# Reshaping a nanobody against a SpoVT-AbrB domain protein

The target, a SpoVT-AbrB domain-containing protein from Thermoprotei: MMKELRLKVKVDSKGRVTIPQHIRESLSIGTGTYFEMMVDFENKQIVLKPLIKGRSEGIVLDVVVKANTAKDLYEIMNTCIEGGYDIISFNCIHGEAYECTLSVYAIDEEQASKLRRLLHNYLRI

The starting nanobody: QVQLQESGGGLVQAGGSLRLSCAASGTISSSNLMGWYRQAPGKQREWVAGILGNSMTMYADFVKGRFTISRDNAKNTVFLQMNSLKPEDTAVYYCNRKALRRRGRHNPWGKGTQVTVSS

Here is the predicted structure of the unmutated complex.
Amino acid sequence: MMKELRLKVKVDSKGRVTIPQHIRESLSIGTGTYFEMMVDFENKQIVLKPLIKGRSEGIVLDVVVKANTAKDLYEIMNTCIEGGYDIISFNCIHGEAYECTLSVYAIDEEQASKLRRLLHNYLRI
Amino acid sequence: QVQLQESGGGLVQAGGSLRLSCAASGTISSSNLMGWYRQAPGKQREWVAGILGNSMTMYADFVKGRFTISRDNAKNTVFLQMNSLKPEDTAVYYCNRKALRRRGRHNPWGKGTQVTVSS
């Protein structure tokens, strides 16, 4: 039984690696697919697991938020975590305020709508 | 579930410094929001500082500038460097882990580490 395929891939100058096309096709990984990255610092390993479970049932919510203080930034993240949302990515630019792009996985549209209401005061429209 | 153990507290004079440690029994993921909290007698536990990944640090307004949170992923340890300590910083300090993913539940609160700042 073939359980594993071993390929050599190279990190480029921007820190990118390419998942070969035939692997993406075999695993049904399309453009825009999110991955969970699990890092094992002790063994110097990176495992990428596609977030396709619940994709037919789940929704990726991309939002831009503004946090005037670090406390507001913490509250945004805590709201997502306590509400059971998966935070896929969270990228901020810190000027006079934190302006952040947040990608969140919601289990369904009801949960996505609930998150928008919970974060109402921080959303940039 | 990862166990967290706080250490590094003690008695210090006002203006002094302490470095708190939060040792984890297992791997702390880059997707874990690590935080320090404190609770003085008769008061509610309050957030002090947080770190996400290696470099996104956040501080409560009352401690910004005096405290520095950091992490050493190889040692599975989070630190809180506390400088210019004041008597009102006297409290039991706790660390906590919150995962960004639903499957990563919160850790129970530990026993904490006592920080006492004398005038």

The site on the target combines a helix (Ala70, Leu73, Tyr74, Met77, Asn78, Ile81, Glu82), a loop around Gly84, and a strand (Asp86, Ile87, Phe90). The nanobody meets it with all three CDR loops, plus framework residues Tyr37 and Trp47. Residues are numbered sequentially along each chain, not by an antibody scheme. All structures and binding effects here are computed, not measured.

## His106Asp

The binder's His106, in CDR3, hydrogen-bonds to target Glu82. What happens when it becomes aspartate?

Predicted binding is essentially unchanged, and histidine stays. Asp106 has no lasting contact and binder Lys98 loses its bond to Tyr74, but binder Arg105 now reaches Asp86 and the Ile81 backbone, perhaps compensating.

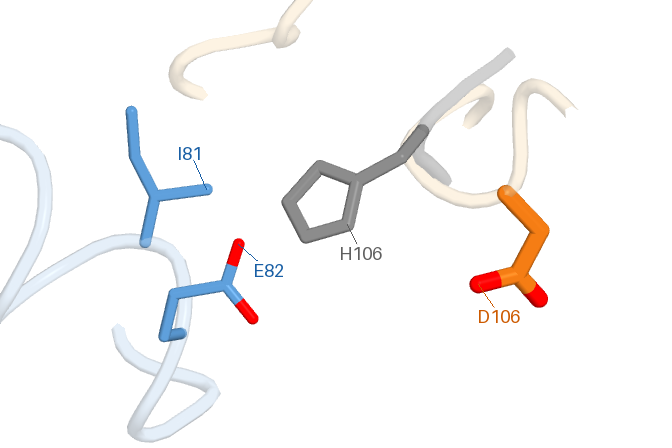
His106Asp near target Ile81 and Glu82, with the old side chain gray, the new one orange and target residues blue. Throughout, dashed lines are the polar contacts of just the one model drawn; the text goes by what most predictions agree on, which may be fewer bonds.

## Ser31Lys/Met56Leu

In the binder, CDR1's Ser31 has no stable contact, while CDR2's Met56 rests on target Phe90. How do lysine and leucine compare?

The design is predicted to bind better, and both changes are kept. Leu56 lies against Leu73, and binder Arg101 gains a salt bridge to Asp86, while Lys31 finds no regular partner. Leucine may suit this hydrophobic patch, but the credit cannot be divided.

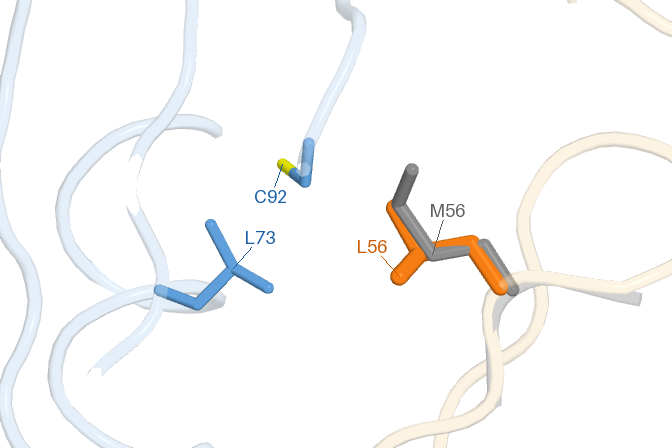
Met56Leu near target Leu73 and Cys92, with the old binder laid onto the new pose.

## Lys98Trp/Arg101Lys

In CDR3, Lys98 hydrogen-bonds to target Asn78, leans on Ile81 and pairs with Glu82; Arg101 pairs with Asp86. What do tryptophan at 98 and lysine at 101 do?

Computed binding goes down sharply, and the model cannot place the nanobody reliably. Lysine preserves the charge at 101, so the likelier culprit is bulky tryptophan, which cannot form a salt bridge with Glu82.

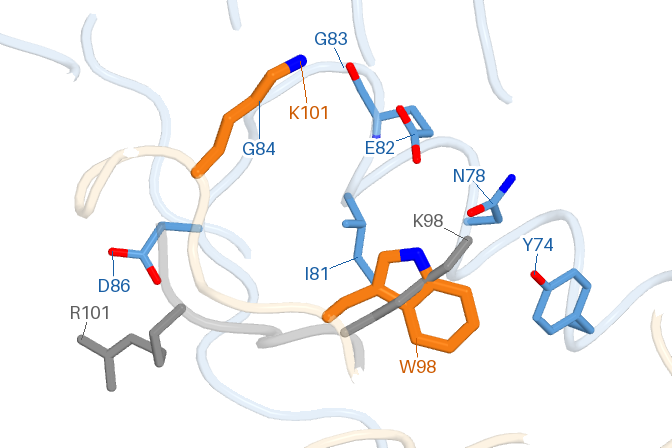
Lys98Trp/Arg101Lys, laid onto the earlier pose, near target Asn78, Ile81, Glu82 and Asp86.

## Tyr59His/Ala99Ser

The binder's Tyr59 (CDR2) only grazes target Ala70, and Ala99 (CDR3) only grazes Ile81. What follows from histidine and serine here?

Predicted binding is improved, making this the best design so far. Both new residues remain peripheral, and binder Leu100 even loses its contact with Ile81. The contacts do not explain the gain.

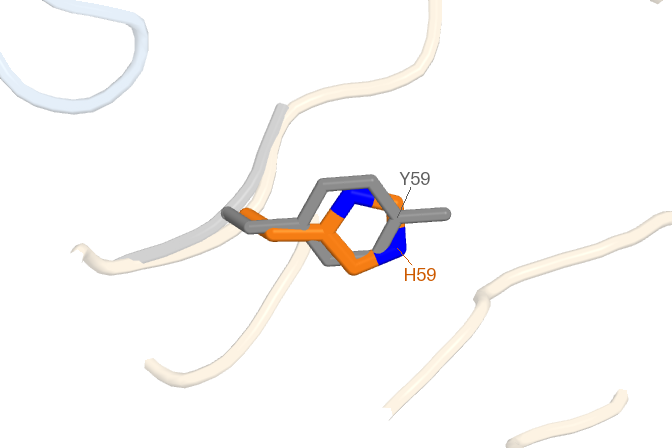
Tyr59His, with the old binder laid onto the new pose and no target residue close enough to draw.

## Met58Arg/Arg101Tyr

CDR2's Met58 nestles among target Ala70, Leu73, Tyr74 and Met77, while binder Arg101 now just brushes Asp86 and Ile87. How do arginine at 58 and tyrosine at 101 fare?

The design is far less likely to bind, by the model, and has no dependable pose. Burying a charge against the hydrophobic helix face is probably costly, though losing Arg101 may contribute.

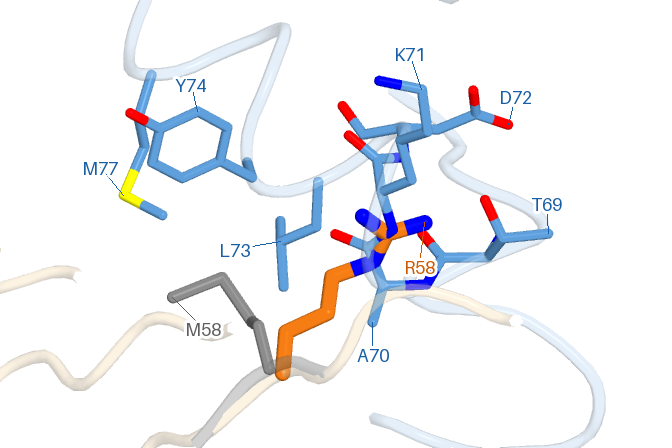
Met58Arg, laid onto the earlier pose, near target Ala70, Leu73, Tyr74 and Met77.

## Leu33Ile/Ser99Thr

CDR1's Leu33 sits against target Tyr74 and Met77, and binder Ser99 skims Ile81. Does branching next to the backbone, with isoleucine and threonine, matter?

Computed binding holds about level, and neither change is adopted. Ile33 keeps only Met77, but binder Lys98 settles against Tyr74 and Asn78; Thr99 stays marginal. A similarly sized hydrophobic residue seems acceptable at 33.

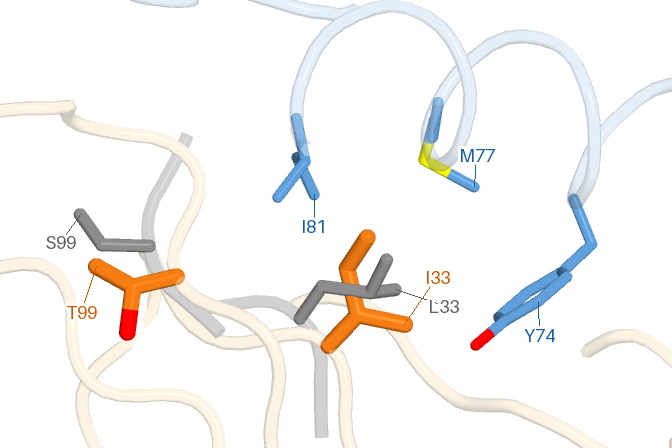
Leu33Ile/Ser99Thr near target Tyr74, Met77 and Ile81.

## Leu56Trp/Arg102Trp

The binder's Leu56 contacts target Leu73, and CDR3's Arg102 lies over Gly84. What is the effect of tryptophan at both?

The design is predicted to bind worse. The pose moves: Trp102 covers Gly84 and Asp86, with a backbone hydrogen bond to the latter, but Trp56 holds on to nothing. Its ring may be too large for the space beside Leu73.

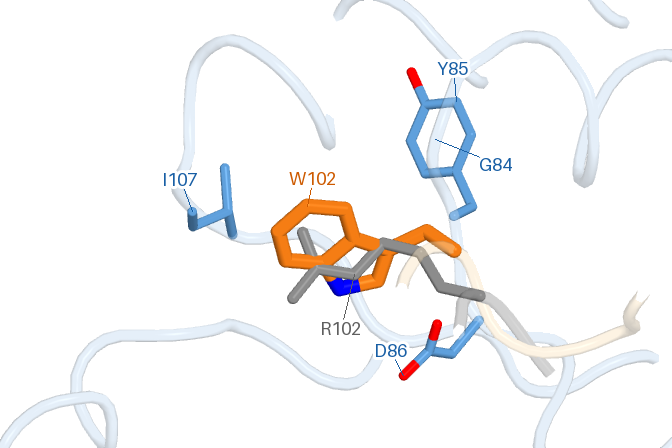
Arg102Trp near target Gly84, Tyr85 and Asp86.

## Leu56Pro/Ser99Lys

Again binder Leu56 starts on target Leu73, and Ser99 at the edge of Ile81. What about proline and lysine?

Predicted binding is greatly reduced. Pro56 touches the target's Tyr98 instead of Leu73, while Lys99 remains on the fringe. Proline may both shorten the hydrophobic reach and strain CDR2, although lysine cannot be cleared.

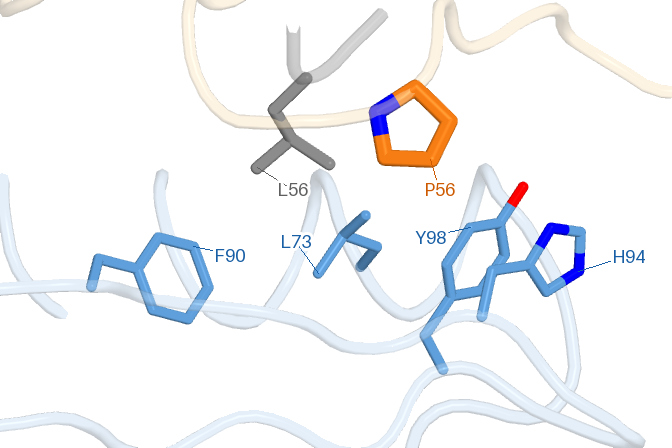
Leu56Pro near target Leu73, Phe90 and Tyr98.

## Lys31Arg/Leu33Thr

In CDR1, Lys31 lightly touches target Ile88, and Leu33 rests on Tyr74 and Met77. Where do arginine and threonine take the design?

Computed binding drops steeply, with no trustworthy pose. Arginine keeps the charge, so suspicion falls on threonine, which is small and polar for this hydrophobic surface.

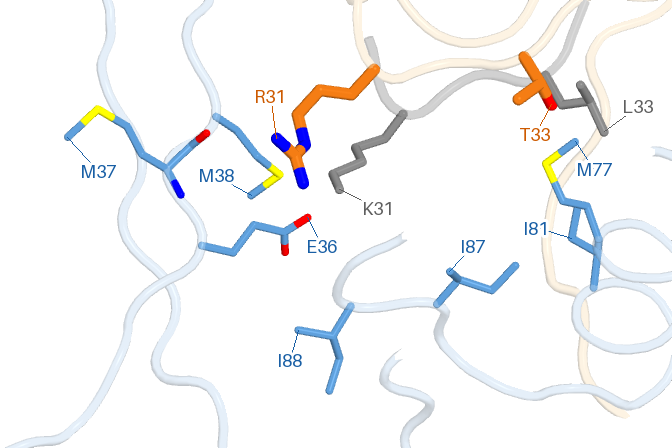
Lys31Arg/Leu33Thr, laid onto the earlier pose, near target Met77, Ile81, Ile87 and Ile88.

## Lys98Leu/Leu100Phe

The binder's Lys98 engages target Asn78, Ile81 and Glu82. Leu100 lies against Ile87, and their backbones share a hydrogen bond. How does CDR3 respond to leucine at 98 and phenylalanine at 100?

The pair is predicted to diminish binding severely, leaving the pose uncertain. Leucine, like tryptophan earlier, offers Glu82 no charge, and phenylalanine might also crowd the strand.

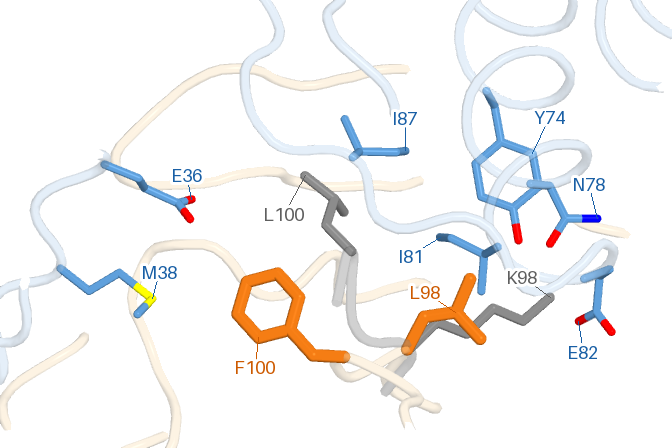
Lys98Leu/Leu100Phe, laid onto the earlier pose, near target Asn78, Ile81, Glu82 and Ile87.

## Leu33Gly/Thr57Glu

Binder Leu33 covers target Tyr74 and Met77, while CDR2's Thr57 scarcely reaches the target's Tyr98. What comes of glycine and glutamate?

The design is predicted to bind much worse, and no convincing pose emerges. Glycine removes the side chain that covers the helix, a plausible cause, though glutamate's share is unknown.

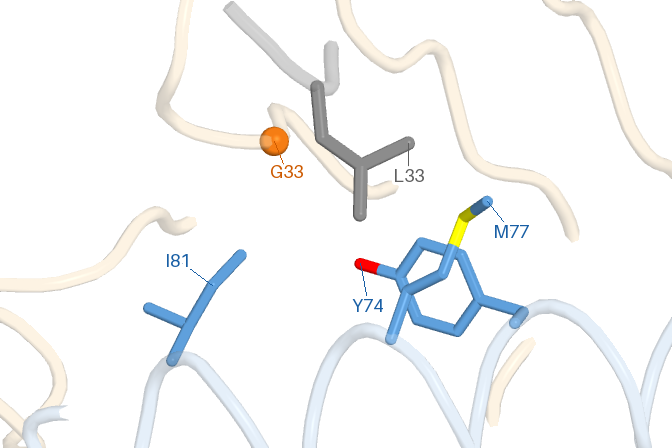
Leu33Gly near target Tyr74, Met77 and Ile81.

## Leu52Phe

CDR2's Leu52 touches only target Phe90. What does phenylalanine do in its place?

It is predicted to boost binding greatly, and this becomes the best design so far. Phe52 contacts Met77, Ile81, Ile87 and Phe90, apparently filling a hydrophobic hollow between helix and strand. As the pose shifts, binder Lys31 forms a salt bridge with Asp86, and Leu33 extends to Asn78 and Ile81. These gains seem to outweigh losing the Met58 contact with Met77 and the hydrogen bonds from Lys98 to Asn78 and Leu100 to Ile87.

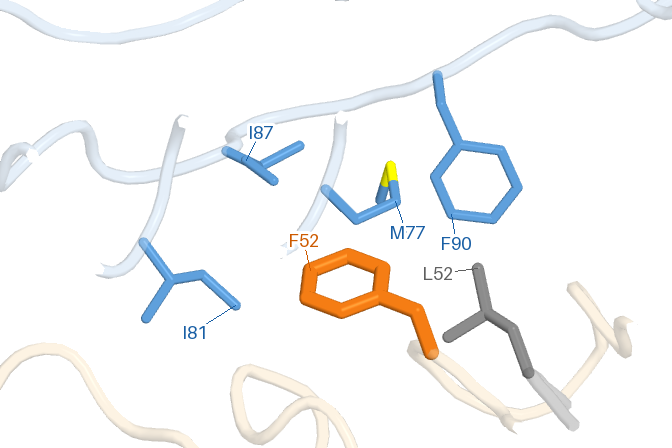
Leu52Phe near target Met77, Ile81, Ile87 and Phe90.

## Leu33Thr/Lys98Leu

Binder Leu33 now spans target Tyr74, Met77, Asn78 and Ile81, and Lys98 pairs with Glu82. How do threonine and leucine behave in this new setting?

Predicted binding is heavily reduced, with no reliable pose. Phe52 evidently cannot offset both changes, which probably weaken the helix packing and remove the salt bridge together.

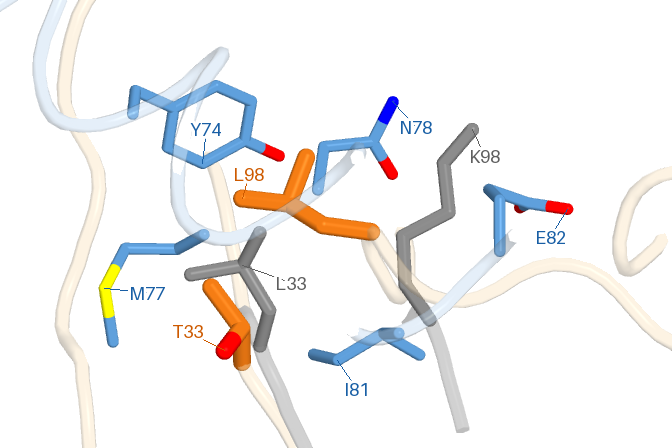
Leu33Thr/Lys98Leu, laid onto the earlier pose, near target Tyr74, Met77, Ile81 and Glu82.

## Lys31Asn

The binder's Lys31 lies against target Asp86 in a salt bridge. What if it becomes neutral asparagine?

Computed binding goes down a long way. Asn31 has no lasting partner, and the pose shifts, pulling binder Leu33 and Phe52 off Ile81 despite some gains elsewhere. This single change suggests that lysine's charge and reach help anchor the pose adopted with Phe52.

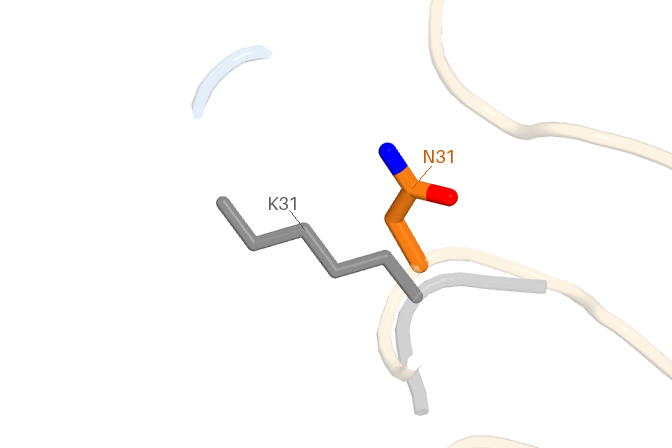
Lys31Asn, with the old binder laid onto the new pose and no target residue close enough to draw.

## Phe52Met/Leu56Ala

Binder Phe52 meets target Met77, Ile81, Ile87 and Phe90, while Leu56 meets Leu73, Met77 and Phe90. What do methionine and alanine make of this patch?

The design is much less likely to bind, by the model. Met52 keeps only Met77, and Ala56 loses contact. The pose shifts, restoring the hydrogen bonds from binder Lys98 and Leu100 but breaking Lys31's salt bridge. Those bonds appear a poor substitute for the lost interactions.

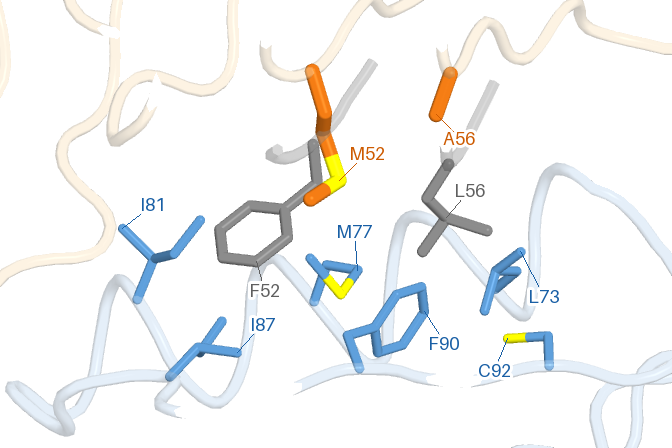
Phe52Met/Leu56Ala near target Leu73, Met77, Ile81, Ile87 and Phe90.

## What this target wants

The best design overall carries Ser31Lys/Leu52Phe/Met56Leu/Tyr59His/Ala99Ser and is predicted to bind far better than the start, with a confidently modelled interface.

Its sequence: QVQLQESGGGLVQAGGSLRLSCAASGTISSKNLMGWYRQAPGKQREWVAGIFGNSLTMHADFVKGRFTISRDNAKNTVFLQMNSLKPEDTAVYYCNRKSLRRRGRHNPWGKGTQVTVSS

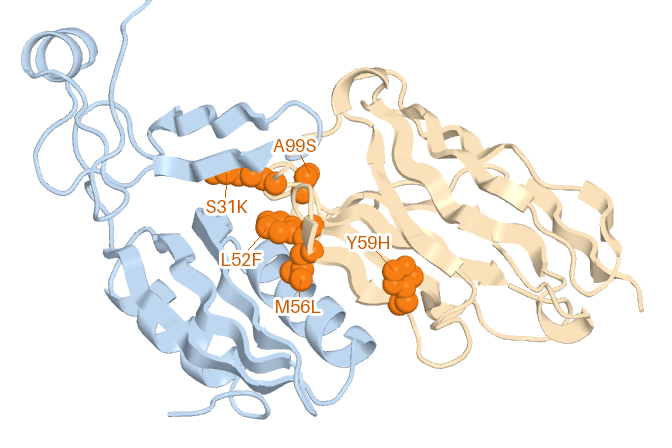
The final complex, with the target pale blue, the binder pale orange and side chains that differ from the start as orange spheres.

The predictions favor a hydrophobic center with positive charges at its edges. In the binder, an aromatic Phe52 bridges the target's helix and strand, while medium-sized hydrophobic residues at 33, 56 and 58 cover Leu73, Tyr74 and Met77. Framework Tyr37 and Trp47 hold Tyr74, and Leu100 and Arg103 lie along the Gly84 loop. Binder Lys31 and Lys98 pair with target Asp86 and Glu82, respectively.

The predictions argue against neutral residues at 31 and 98, small or polar ones at 33, a charge at 58, a slimmer side chain at 52, and tryptophan, proline or alanine at 56. The evidence is firmest for Phe52 and Lys31, each tested alone; the other warnings are inferred from paired changes.